# Reading a Mixed Acidic and Greasy Surface: A Nanobody Against Nitrate Reductase

The target is nitrate reductase from Lactobacillaceae, or possibly one domain of it, and the binder is a nanobody. Structures and outcomes alike were computed; no binding was measured, so every verdict below is a prediction. Residues are numbered sequentially along each chain.

Target sequence: MINIEKLNSLKGGFIYLSKMIDYPTQDILNPDFLDDFKKNYPNTPHKDELTEIITAMQAYTLEDIKTHYVSLFELNNRYTLYMTYYKMTDSRERGQVLAKLKMLYEMFGVQIEGTELSDYLPLMLEFLTFSDWKDDYRQQDLKLLFSVIEDGTFNLLEKSEEESDDLYFRTISIIRAELRSCVEQPEVKQPKMTQTGGE

Starting nanobody: QVQLQESGGGLVQPGGSLRLSCAASGLTSNLNRMSWYRQAPGKERELVATTGASPSLTQYADSVKGRFTISRDNAKNTVSLQMNSLKPEDTAVYYCNLRNYGGGGPTDYWGQGTQVTVSS

A model of the two together, with the target as the first chain:
Amino acid sequence: MINIEKLNSLKGGFIYLSKMIDYPTQDILNPDFLDDFKKNYPNTPHKDELTEIITAMQAYTLEDIKTHYVSLFELNNRYTLYMTYYKMTDSRERGQVLAKLKMLYEMFGVQIEGTELSDYLPLMLEFLTFSDWKDDYRQQDLKLLFSVIEDGTFNLLEKSEEESDDLYFRTISIIRAELRSCVEQPEVKQPKMTQTGGE
Amino acid sequence: QVQLQESGGGLVQPGGSLRLSCAASGLTSNLNRMSWYRQAPGKERELVATTGASPSLTQYADSVKGRFTISRDNAKNTVSLQMNSLKPEDTAVYYCNLRNYGGGGPTDYWGQGTQVTVSS
């Protein structure tokens, strides 16, 4: 189901996407970040828009972009970067998914230090860049991570429709699109022409 | 021009502790994976510990879990390895590694190594 070759071609890009939506630090405002991004982000259809987003972010002061981040993700109940919170309101169900994600990370030799939750989107993206899943026979177990991100970003973007031009929501829309490009669609067999009598 | 310089190696008795440090220069960002590897005489180089750009994601070799702690200070561009409860089997040259991701694939940078000797 997951196209591992396609996913691997994006591997180096996920850390940039992670940094763009994580709590802001001076790093994303440094001109070197944009130069590094232009050099190293994979050539996807979304690269030019990401360049525009980073450029626009760099017009902010650090204090202003921090204030904006907090207003979006910390001071209201509408938006969160914790991907299980939109659909799984039952704390027991959510706890099970968080544990499965943690097990997934440990299966690829990575563990979470400290108190961060396994469904924090920037952390999930960092995992995709830094863990060694490409040649692991269990690589299709990444479907759990994809499903959690897909569900979370779908709900987030549905709720943010009135604010769809916001730099963070544009970035999250691109994150969703990049990951969806790595999922092989089920092959839809055309009806055989001899069975349908057309030709 | 990424350059890595290890320090903190030395001779220590079994059960002792050491702290290795690696200073990175020539970085344009901290969006990289930093690791400690080690190589004992006659053996292949092996991973000891890894940390990502965020200190929240780590990896340890089974033989060092619970004894070694990797930590990273992005403001100083340093990675450290706290080594406790040292054993003679930990004797090796320890190497700092930095892996950048981008362009046509990952690029590895290596330090020159620092010797750790745990006396038997």
């Amino acid at each position: 189901m997951i196209n591992i070759e396609k996913l691997n071609s994006l591997k180096g890009g996920f850390i940039y996407l992670s940094k763009m939506i994580d709590y802001p630090t001076q790093d994303i405002l440094n001109p070197d970040f944009l130069d590094d991004f232009k050099k190293n982000y994979p050539n996807t259809p979304h690269k030019d828009e990401l360049t525009e987003i980073i450029t626009a972010m760099q017009a902010y002061t650090l204090e202003d972009i921090k204030t904006h981040y907090v207003s979006l993700f910390e001071l209201n109940n509408r938006y969160t970067l914790y991907m299980t919170y939109y659909k799984m309101t039952d704390s027991r169900e959510r706890g099970q998914v968080l544990a499965k994600l943690k097990m997934l990370y440990e299966m690829f030799g990575v563990q979470i230090e400290g108190t961060e939750l396994s469904d924090y989107l920037p952390l999930m993206l960092e995992f995709l860049t830094f863990s060694d899943w490409k040649d692991d026979y269990r690589q299709q177990d990444l479907k759990l991570l994809f499903s959690v991100i897909e569900d979370g970003t779908f709900n987030l973007l549905e709720k943010s429709e009135e604010e769809s031009d916001d730099l963070y929501f544009r970035t999250i829309s691109i994150i969703r699109a990049e990951l969806r490009s790595c999922v092989e669609q089920p092959e839809v067999k055309q009806p055989k022409m001899t069975q349908t009598g057309g030709e | 021009q990424v350059q890595l310089q290890e320090s903190g190696g030395g001779l220590v008795q079994p059960g002792g502790s050491l702290r290795l440090s690696c200073a990175a220069s020539g970085l344009t960002s901290n969006l990289n994976r930093m690791s400690w590897y080690r190589q004992a005489p006659g053996k292949e180089r092996e991973l000891v510990a890894t940390t990502g750009a965020s200190p929240s994601l780590t990896q340890y070799a089974d033989s060092v879990k619970g004894r070694f702690t990797i930590s990273r200070d992005n403001a100083k561009n340093t990675v450290s390895l706290q080594m406790n409860s040292l054993k003679p089997e930990d004797t090796a040259v320890y190497y700092c590694n930095l892996r950048n991701y981008g362009g046509g694939g990952p690029t590895d940078y290596w330090g020159q190594g620092t010797q750790v000797t745990v006396s038997s």

The site poses a mixed chemical problem. Nonpolar target residues such as Ile15, Val110, Leu123 and Phe130 lie among acidic ones, including Asp22, Asp27, Asp36, Glu113 and Glu126. A binder must cover the first group without leaving the second poorly matched.

In the starting model, CDR1 placed Leu31 against Ile15, Tyr16, Lys19 and Phe33 of the target. CDR2 set Leu57 among Val110, Leu123, Glu126 and Phe127, and CDR3 laid Tyr101 on Thr129 and Phe130. Each variant below is compared with the best design so far, which at first is this one.

## 1. Arg33 to Val, Thr58 to Ala, Gly103 to Tyr

The combined change was predicted to hurt binding badly, so the starting design was kept. In that design, CDR1 Arg33 formed a salt bridge with the target's Asp132 and lay against Phe130. CDR2 Thr58 hydrogen-bonded to Glu113, and CDR3 Gly103 bonded to Asn40 through its backbone. The variant gave no trustworthy placement on the target, so its new contacts cannot be read. Valine and alanine cannot replace the polar side-chain bonds, which may have contributed, but the three edits cannot be separated.

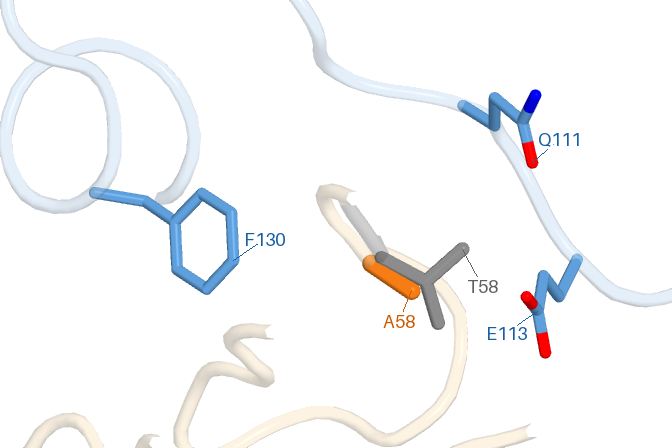
Close-up of the Thr58 to Ala edit with target residues Gln111, Glu113 and Phe130; the old side chain is gray, the new one orange and the target blue. Throughout, dashed lines are the polar contacts of just the one model drawn; the text follows the consensus of the predictions, so the two can differ.

## 2. Thr58 to Asn

Effect on affinity, Thr58 to Asn: predicted detrimental, by a plain margin. The best design so far did not change. This CDR2 residue paired backbone to backbone with the target's Gln111, and also hydrogen-bonded to Glu113 and packed against it. Asparagine kept all of these contacts, and nearby Gln59 even gained packing on Val110. The listed contacts therefore do not explain the lower rank.

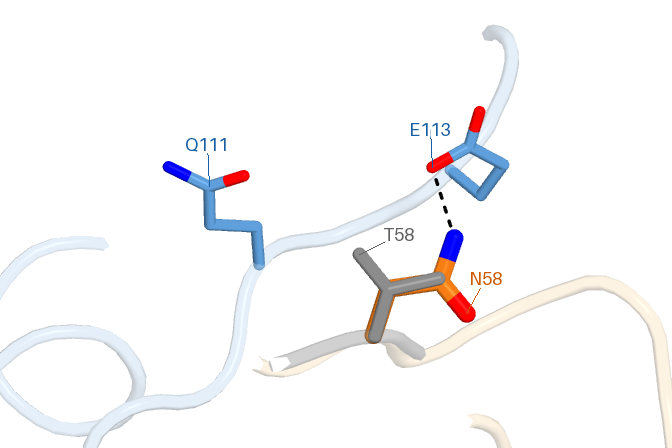
Close-up of the Thr58 to Asn edit with target residues Gln111 and Glu113.

## 3. Gly102 to Leu

Gly102 to Leu, in the binder's CDR3, was predicted to weaken binding plainly, and it was not carried forward. The glycine had only grazed the target's Asn40, whereas leucine packed against it. More contact did not mean a better rank. A likely reason is that a nonpolar side chain gains little from a polar asparagine.

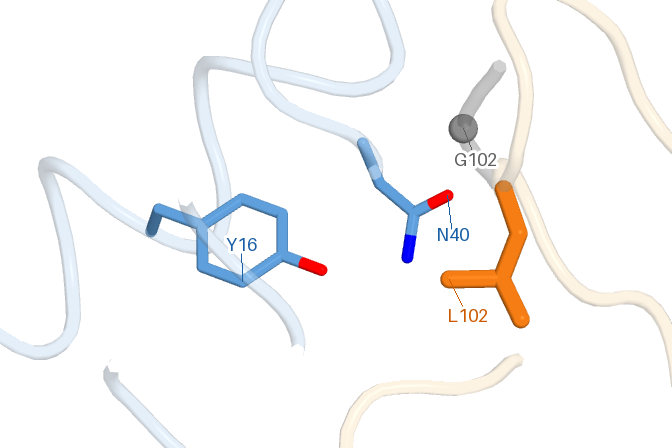
Close-up of the Gly102 to Leu edit with target residues Tyr16 and Asn40.

## 4. Asn32 to Asp, Gly52 to Glu, Leu57 to Tyr

Benchmarked against the best design so far, this variant ranked far lower for predicted binding, and the earlier design stood. Asn32 in CDR1 and Gly52 in CDR2 had made only slight contact with the target, near Phe130 and, for Gly52, Glu126 as well. Leu57 did much more, filling a largely nonpolar patch. No reliable pose emerged for the variant. Two new acidic side chains near a target rich in carboxylates may have been repelled, though the blame cannot be divided among the edits.

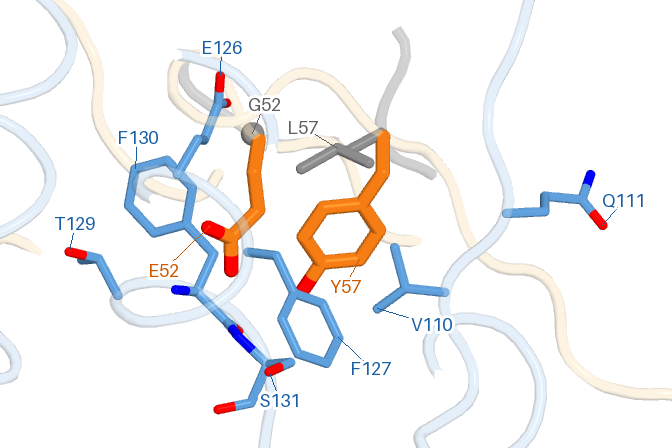
Close-up of the Leu57 to Tyr and Gly52 to Glu edits, the variant laid onto the earlier design's pose, with target residues Val110, Gln111, Glu126, Phe127, Thr129, Phe130 and Ser131.

## 5. Thr28 to Ala, Ser29 to Phe, Tyr101 to Arg

Our model estimated that this trio of edits plainly diminished binding, and the best design so far was retained. Thr28 and Ser29, both in CDR1, had touched the target only lightly around Asp36, and their replacements made no lasting contact. In CDR3, Arg101 gave up the tyrosine's packing on Thr129 and Phe130. It gained a salt bridge with Asp36, a hydrogen bond to Tyr16 and packing on Ile15 and Tyr16. The new charge pairing evidently did not rescue the set, but no single edit can be held responsible.

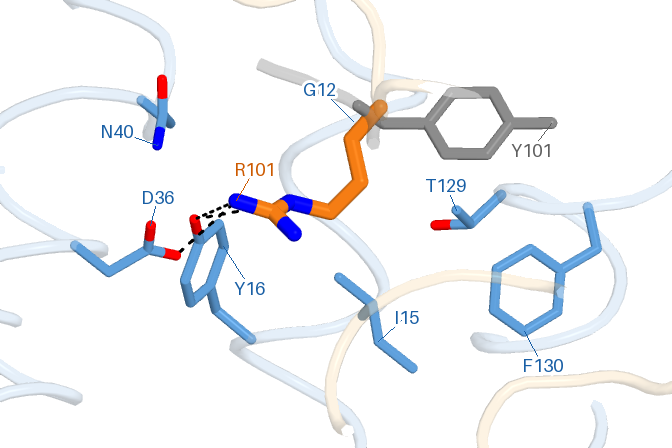
Close-up of the Tyr101 to Arg edit with target residues Gly12, Ile15, Tyr16, Asp36, Asn40, Thr129 and Phe130.

## 6. Tyr101 to Thr

The Tyr101 to Thr change was predicted to hurt binding, again plainly, and was set aside. Here the CDR3 position was tested alone. Threonine still packed on the target's Thr129 and Phe130, while Thr58 elsewhere in the binder lost its hydrogen bond to Glu113. The probable reason is size and aromaticity: threonine has no ring to lay against Phe130.

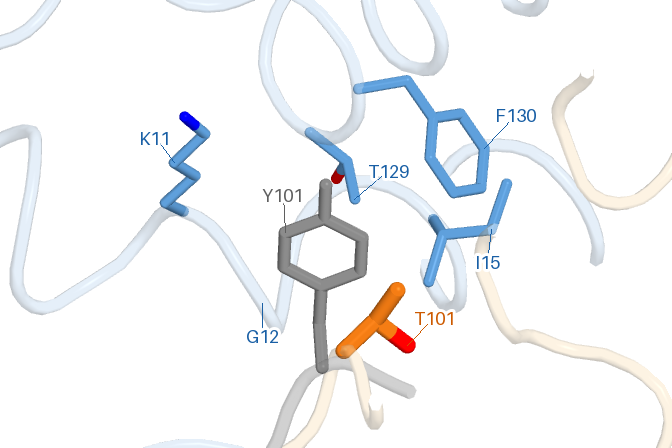
Close-up of the Tyr101 to Thr edit with target residues Lys11, Gly12, Ile15, Thr129 and Phe130.

## 7. Asn30 to His, Gly52 to Ala, Tyr101 to Arg

Effect on affinity, this triple edit: predicted strongly detrimental, with the earlier design kept. Before the change, CDR1 Asn30 hydrogen-bonded to the target's Asp27, Gly52 lay lightly by Glu126 and Phe130, and Tyr101 packed on Thr129 and Phe130. The model could not settle the variant on the target. Loss of the aromatic ring at 101 may have mattered, but the edits came together and their shares are unknown.

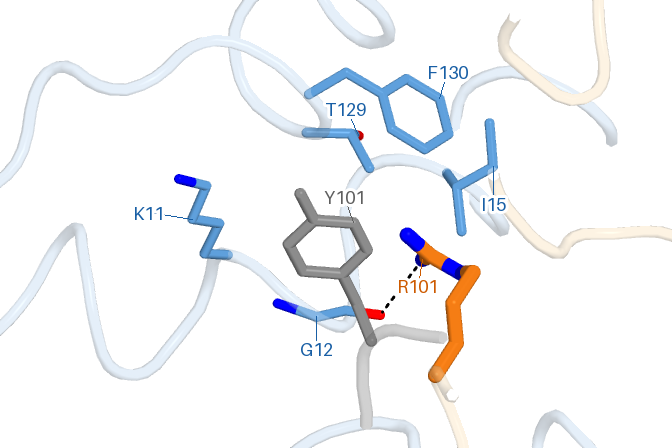
Close-up of the Tyr101 to Arg edit with target residues Lys11, Gly12, Ile15, Thr129 and Phe130.

## 8. Arg33 to His, Gly52 to Leu, Arg99 to Lys

These three edits in the binder were predicted to weaken binding to the target severely, and none was carried forward. Arg33 had been bonded to the Phe130 backbone and paired with Asp132, which CDR3 Arg99 also approached lightly. Gly52 made slight contact with Glu126 and Phe130. With no dependable pose, the new contacts are unknown. Leucine's added bulk at 52 is one possible cause among three.

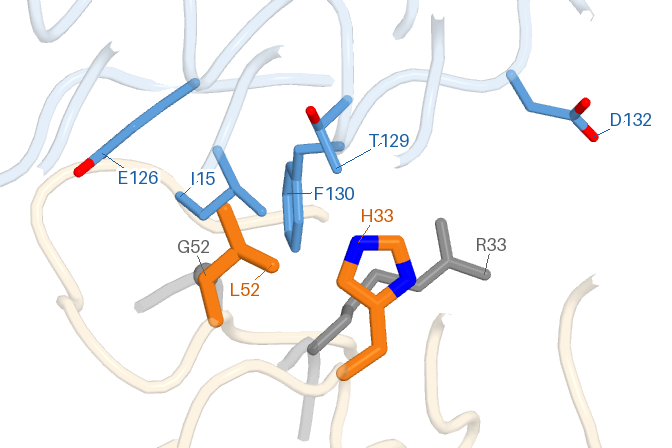
Close-up of the Arg33 to His and Gly52 to Leu edits with target residues Ile15, Glu126, Thr129, Phe130 and Asp132.

## 9. Asn32 to Ile

Benchmarked against the best design so far, the Asn32 to Ile variant ranked far lower for predicted binding, so the asparagine stayed. This CDR1 residue had only brushed the target's Phe130. Isoleucine held no steady contact at all, while Gln59 gained packing on Val110. Such small shifts do not account for so large a drop.

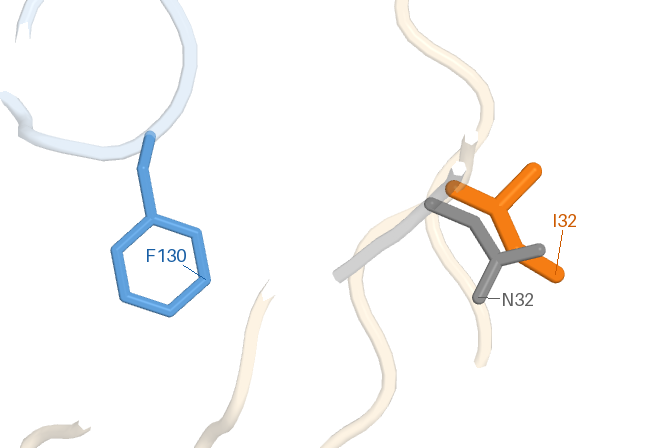
Close-up of the Asn32 to Ile edit with target residue Phe130.

## 10. Thr58 to Pro

Our model estimated that Thr58 to Pro greatly diminished binding, and the best design so far remained in place. Threonine had joined CDR2 to the target through Gln111's backbone and through Glu113. With proline, no believable complex formed. The likely reason is that proline's side chain cannot hydrogen-bond to Glu113 and its backbone lacks an N–H.

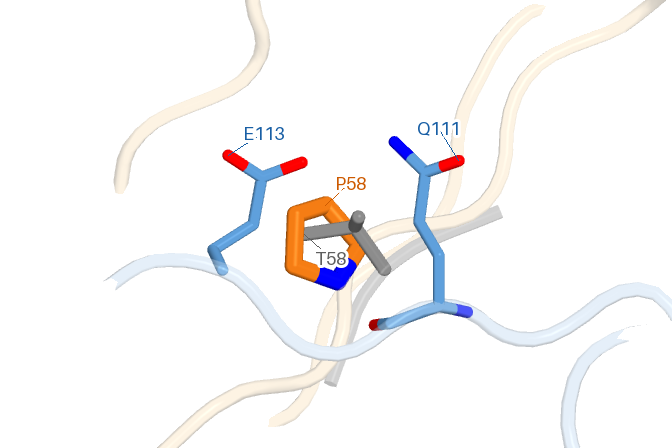
Close-up of the Thr58 to Pro edit, the variant laid onto the earlier design's pose, with target residues Gln111 and Glu113.

## 11. Ser56 to Arg

The Ser56 to Arg change was predicted to help binding by a large margin, and this variant became the best design so far. Serine in CDR2 had offered only a backbone pairing with the target's Glu113. Arginine kept that pairing, added salt bridges with Asp22 and Glu126, and packed on Pro122 and Leu123. Gln59 also gained packing on Val110 and a side-chain hydrogen bond to the backbone of Phe108. The gain most likely reflects a positive charge meeting acidic residues.

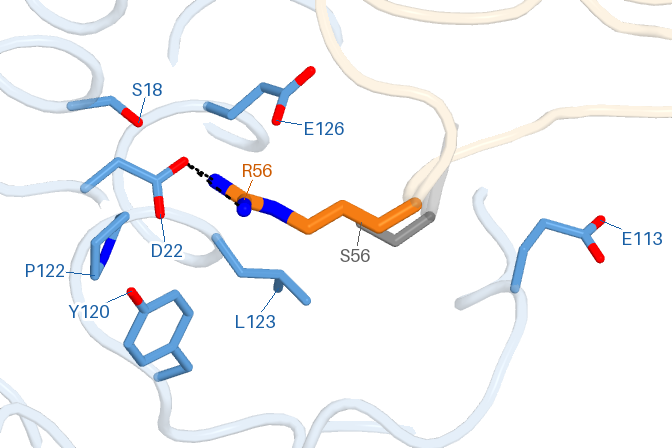
Close-up of the Ser56 to Arg edit with target residues Ser18, Asp22, Glu113, Tyr120, Pro122, Leu123 and Glu126.

## 12. Ser54 to Val

Effect on affinity, Ser54 to Val: predicted strongly detrimental. The design carrying Arg56 was kept. CDR2 Ser54 had hydrogen-bonded to the target's Glu126 through both backbone and side chain; valine only packed against it. Neighboring Ala53 also lost its backbone bond to Glu126 and its packing on Ile15 and Phe130. Valine's side chain cannot hydrogen-bond, which probably makes it a poor partner for a carboxylate.

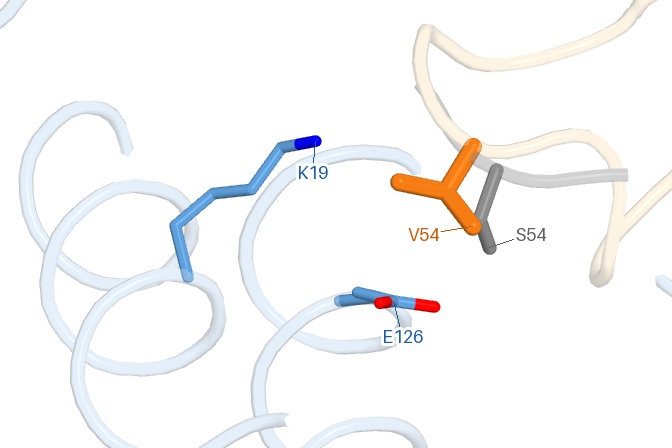
Close-up of the Ser54 to Val edit with target residues Lys19 and Glu126.

## 13. Gly52 to Arg

Gly52 to Arg in the binder's CDR2 was predicted to weaken binding to the target severely, and glycine was retained. It had sat lightly beside Glu126 and Phe130. Although arginine could in principle pair with Glu126, the model found no secure placement. The side chain's size is the likelier problem.

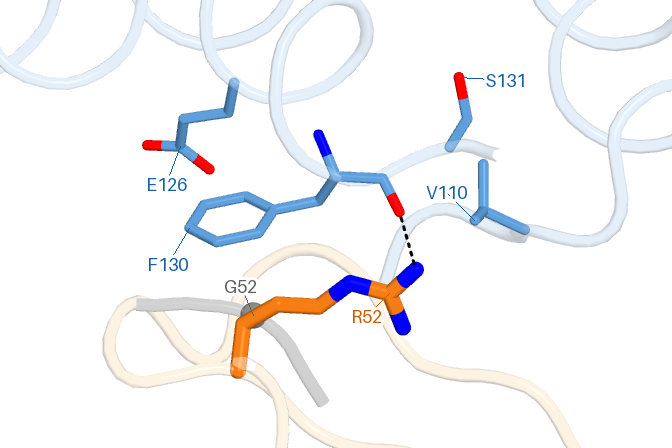
Close-up of the Gly52 to Arg edit with target residues Val110, Glu126, Phe130 and Ser131.

## 14. Ala53 to Leu, Thr58 to Ser, Tyr101 to Trp

Benchmarked against the best design so far, this variant ranked far lower for predicted binding and was dropped. Leu53 lost Ala53's packing on Ile15 and Phe130 and its backbone bond to Glu126. Ser58 preserved the threonine's contacts. Trp101 packed on Gly12 and Thr129 but no longer on Lys11 or Phe130, though binder residues Thr50 and Leu57 newly reached Phe130. The larger side chains at 53 and 101 may have fitted poorly, but the edits were not isolated.

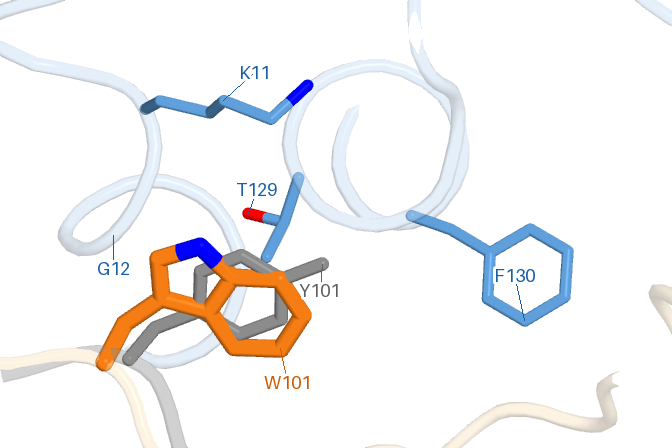
Close-up of the Tyr101 to Trp edit with target residues Lys11, Gly12, Thr129 and Phe130.

## 15. Gly102 to Leu, with Arg56 present

Our model estimated that Gly102 to Leu greatly diminished binding in this newer background, and glycine stayed. As before, leucine packed on the target's Asn40. This time Gln59 lost its packing on Val110 and its bond to the Phe108 backbone. The mismatch between a nonpolar side chain and a polar asparagine remains a plausible reason.

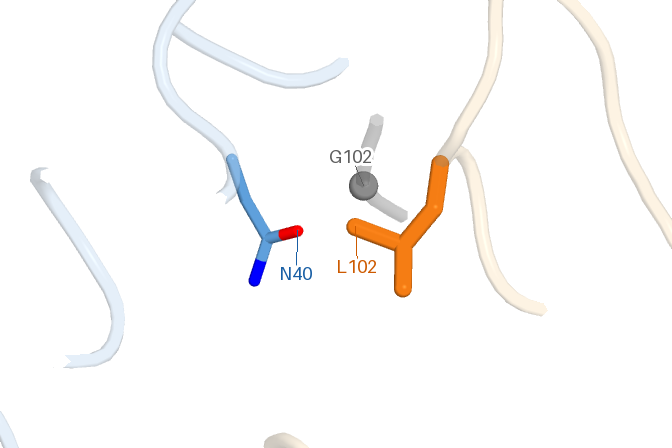
Close-up of the Gly102 to Leu edit with target residue Asn40.

## 16. Arg33 to Ile

The Arg33 to Ile change was predicted to help binding plainly, and it was carried forward. The CDR1 arginine's salt bridge with Asp132 and bond to the Phe130 backbone disappeared, but isoleucine still packed on Phe130. Thr50, Leu57 and Gln59 of the binder joined it there, while Ala53 and Tyr101 drew away from that residue. A nonpolar side chain probably suits the aromatic Phe130 better.

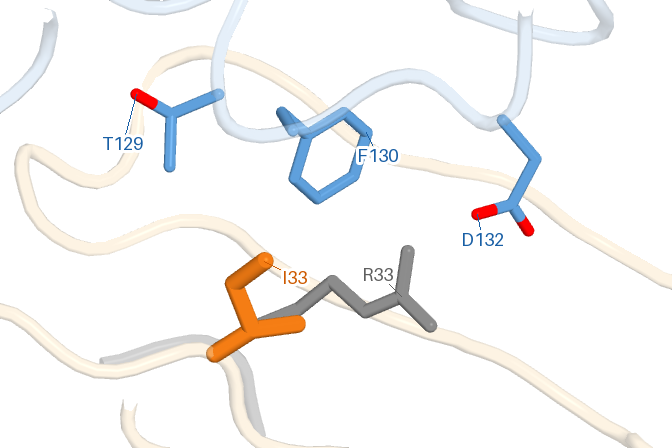
Close-up of the Arg33 to Ile edit with target residues Thr129, Phe130 and Asp132.

## 17. Gly52 to Ser, Ala53 to Pro, Asn100 to Tyr

Effect on affinity, this triple edit: predicted beneficial, by a plain margin, making it the best design so far. Ser52 gained a hydrogen bond to the target's Glu126 and packed on Glu126 and Phe130. Pro53 kept Ala53's packing on Ile15 and added Glu126, but lost the backbone bond to Glu126. In CDR3, Asn100 had made no steady contact; Tyr100 hydrogen-bonded to Asp36 and Asn40. Meanwhile Arg56 exchanged its Glu126 salt bridge and Pro122 packing for packing on Glu116. The new polar contacts may have helped, but the credit cannot be assigned to one edit.

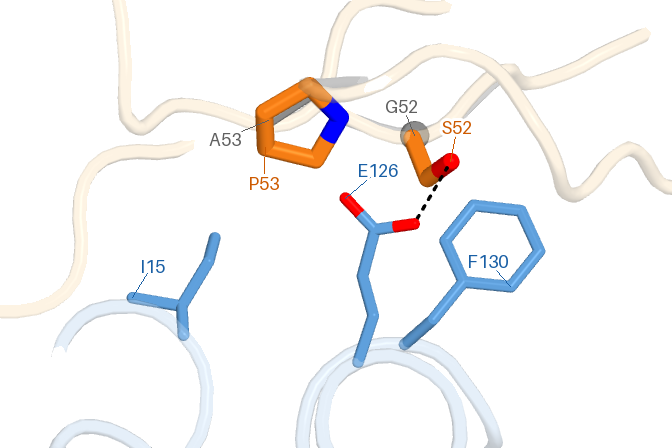
Close-up of the Ala53 to Pro and Gly52 to Ser edits with target residues Ile15, Glu126 and Phe130.

## The final design

The last variant was the best overall, predicted to bind far better than the starting nanobody. It carries Ile33, Ser52, Pro53, Arg56 and Tyr100.

Final nanobody: QVQLQESGGGLVQPGGSLRLSCAASGLTSNLNIMSWYRQAPGKERELVATTSPSPRLTQYADSVKGRFTISRDNAKNTVSLQMNSLKPEDTAVYYCNLRYYGGGGPTDYWGQGTQVTVSS

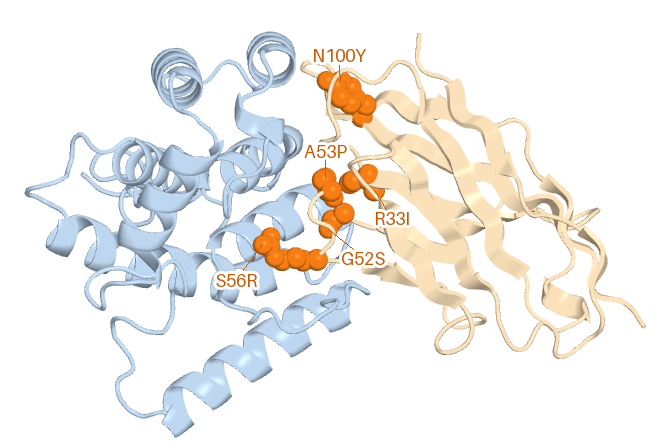
The whole final complex, with the target pale blue, the binder pale orange and the side chains that differ from the start shown as orange spheres.

## What this target wants from a binder

The predictions favor a CDR2 that answers the target's acidic residues. Position 56 wants a long, positive side chain: arginine there, tested alone, brought a large predicted gain and kept its salt bridge with Asp22 to the end. Position 54 wants serine, which bonds to Glu126. Position 58 favors threonine; asparagine and proline each ranked lower alone, while alanine and serine failed only in company.

Around Phe130, the predictions favor nonpolar cover. Isoleucine at 33 ranked better alone; valine and histidine there were tried only within failed combinations. Leu57 belongs to the same patch, though its one replacement was never isolated. Tyr101 is best left alone: threonine ranked lower by itself, and arginine and tryptophan did so alongside other edits.

Position 52 appears to want something small. Arginine failed alone, and serine succeeded, but only together with Pro53 and Tyr100, so the value of each of those three remains uncertain. Things to avoid are leucine at 102, which ranked lower in two backgrounds, and isoleucine at 32, for reasons the contacts do not reveal. The broader lesson is that an added contact counts for little unless its chemistry suits the residue it meets.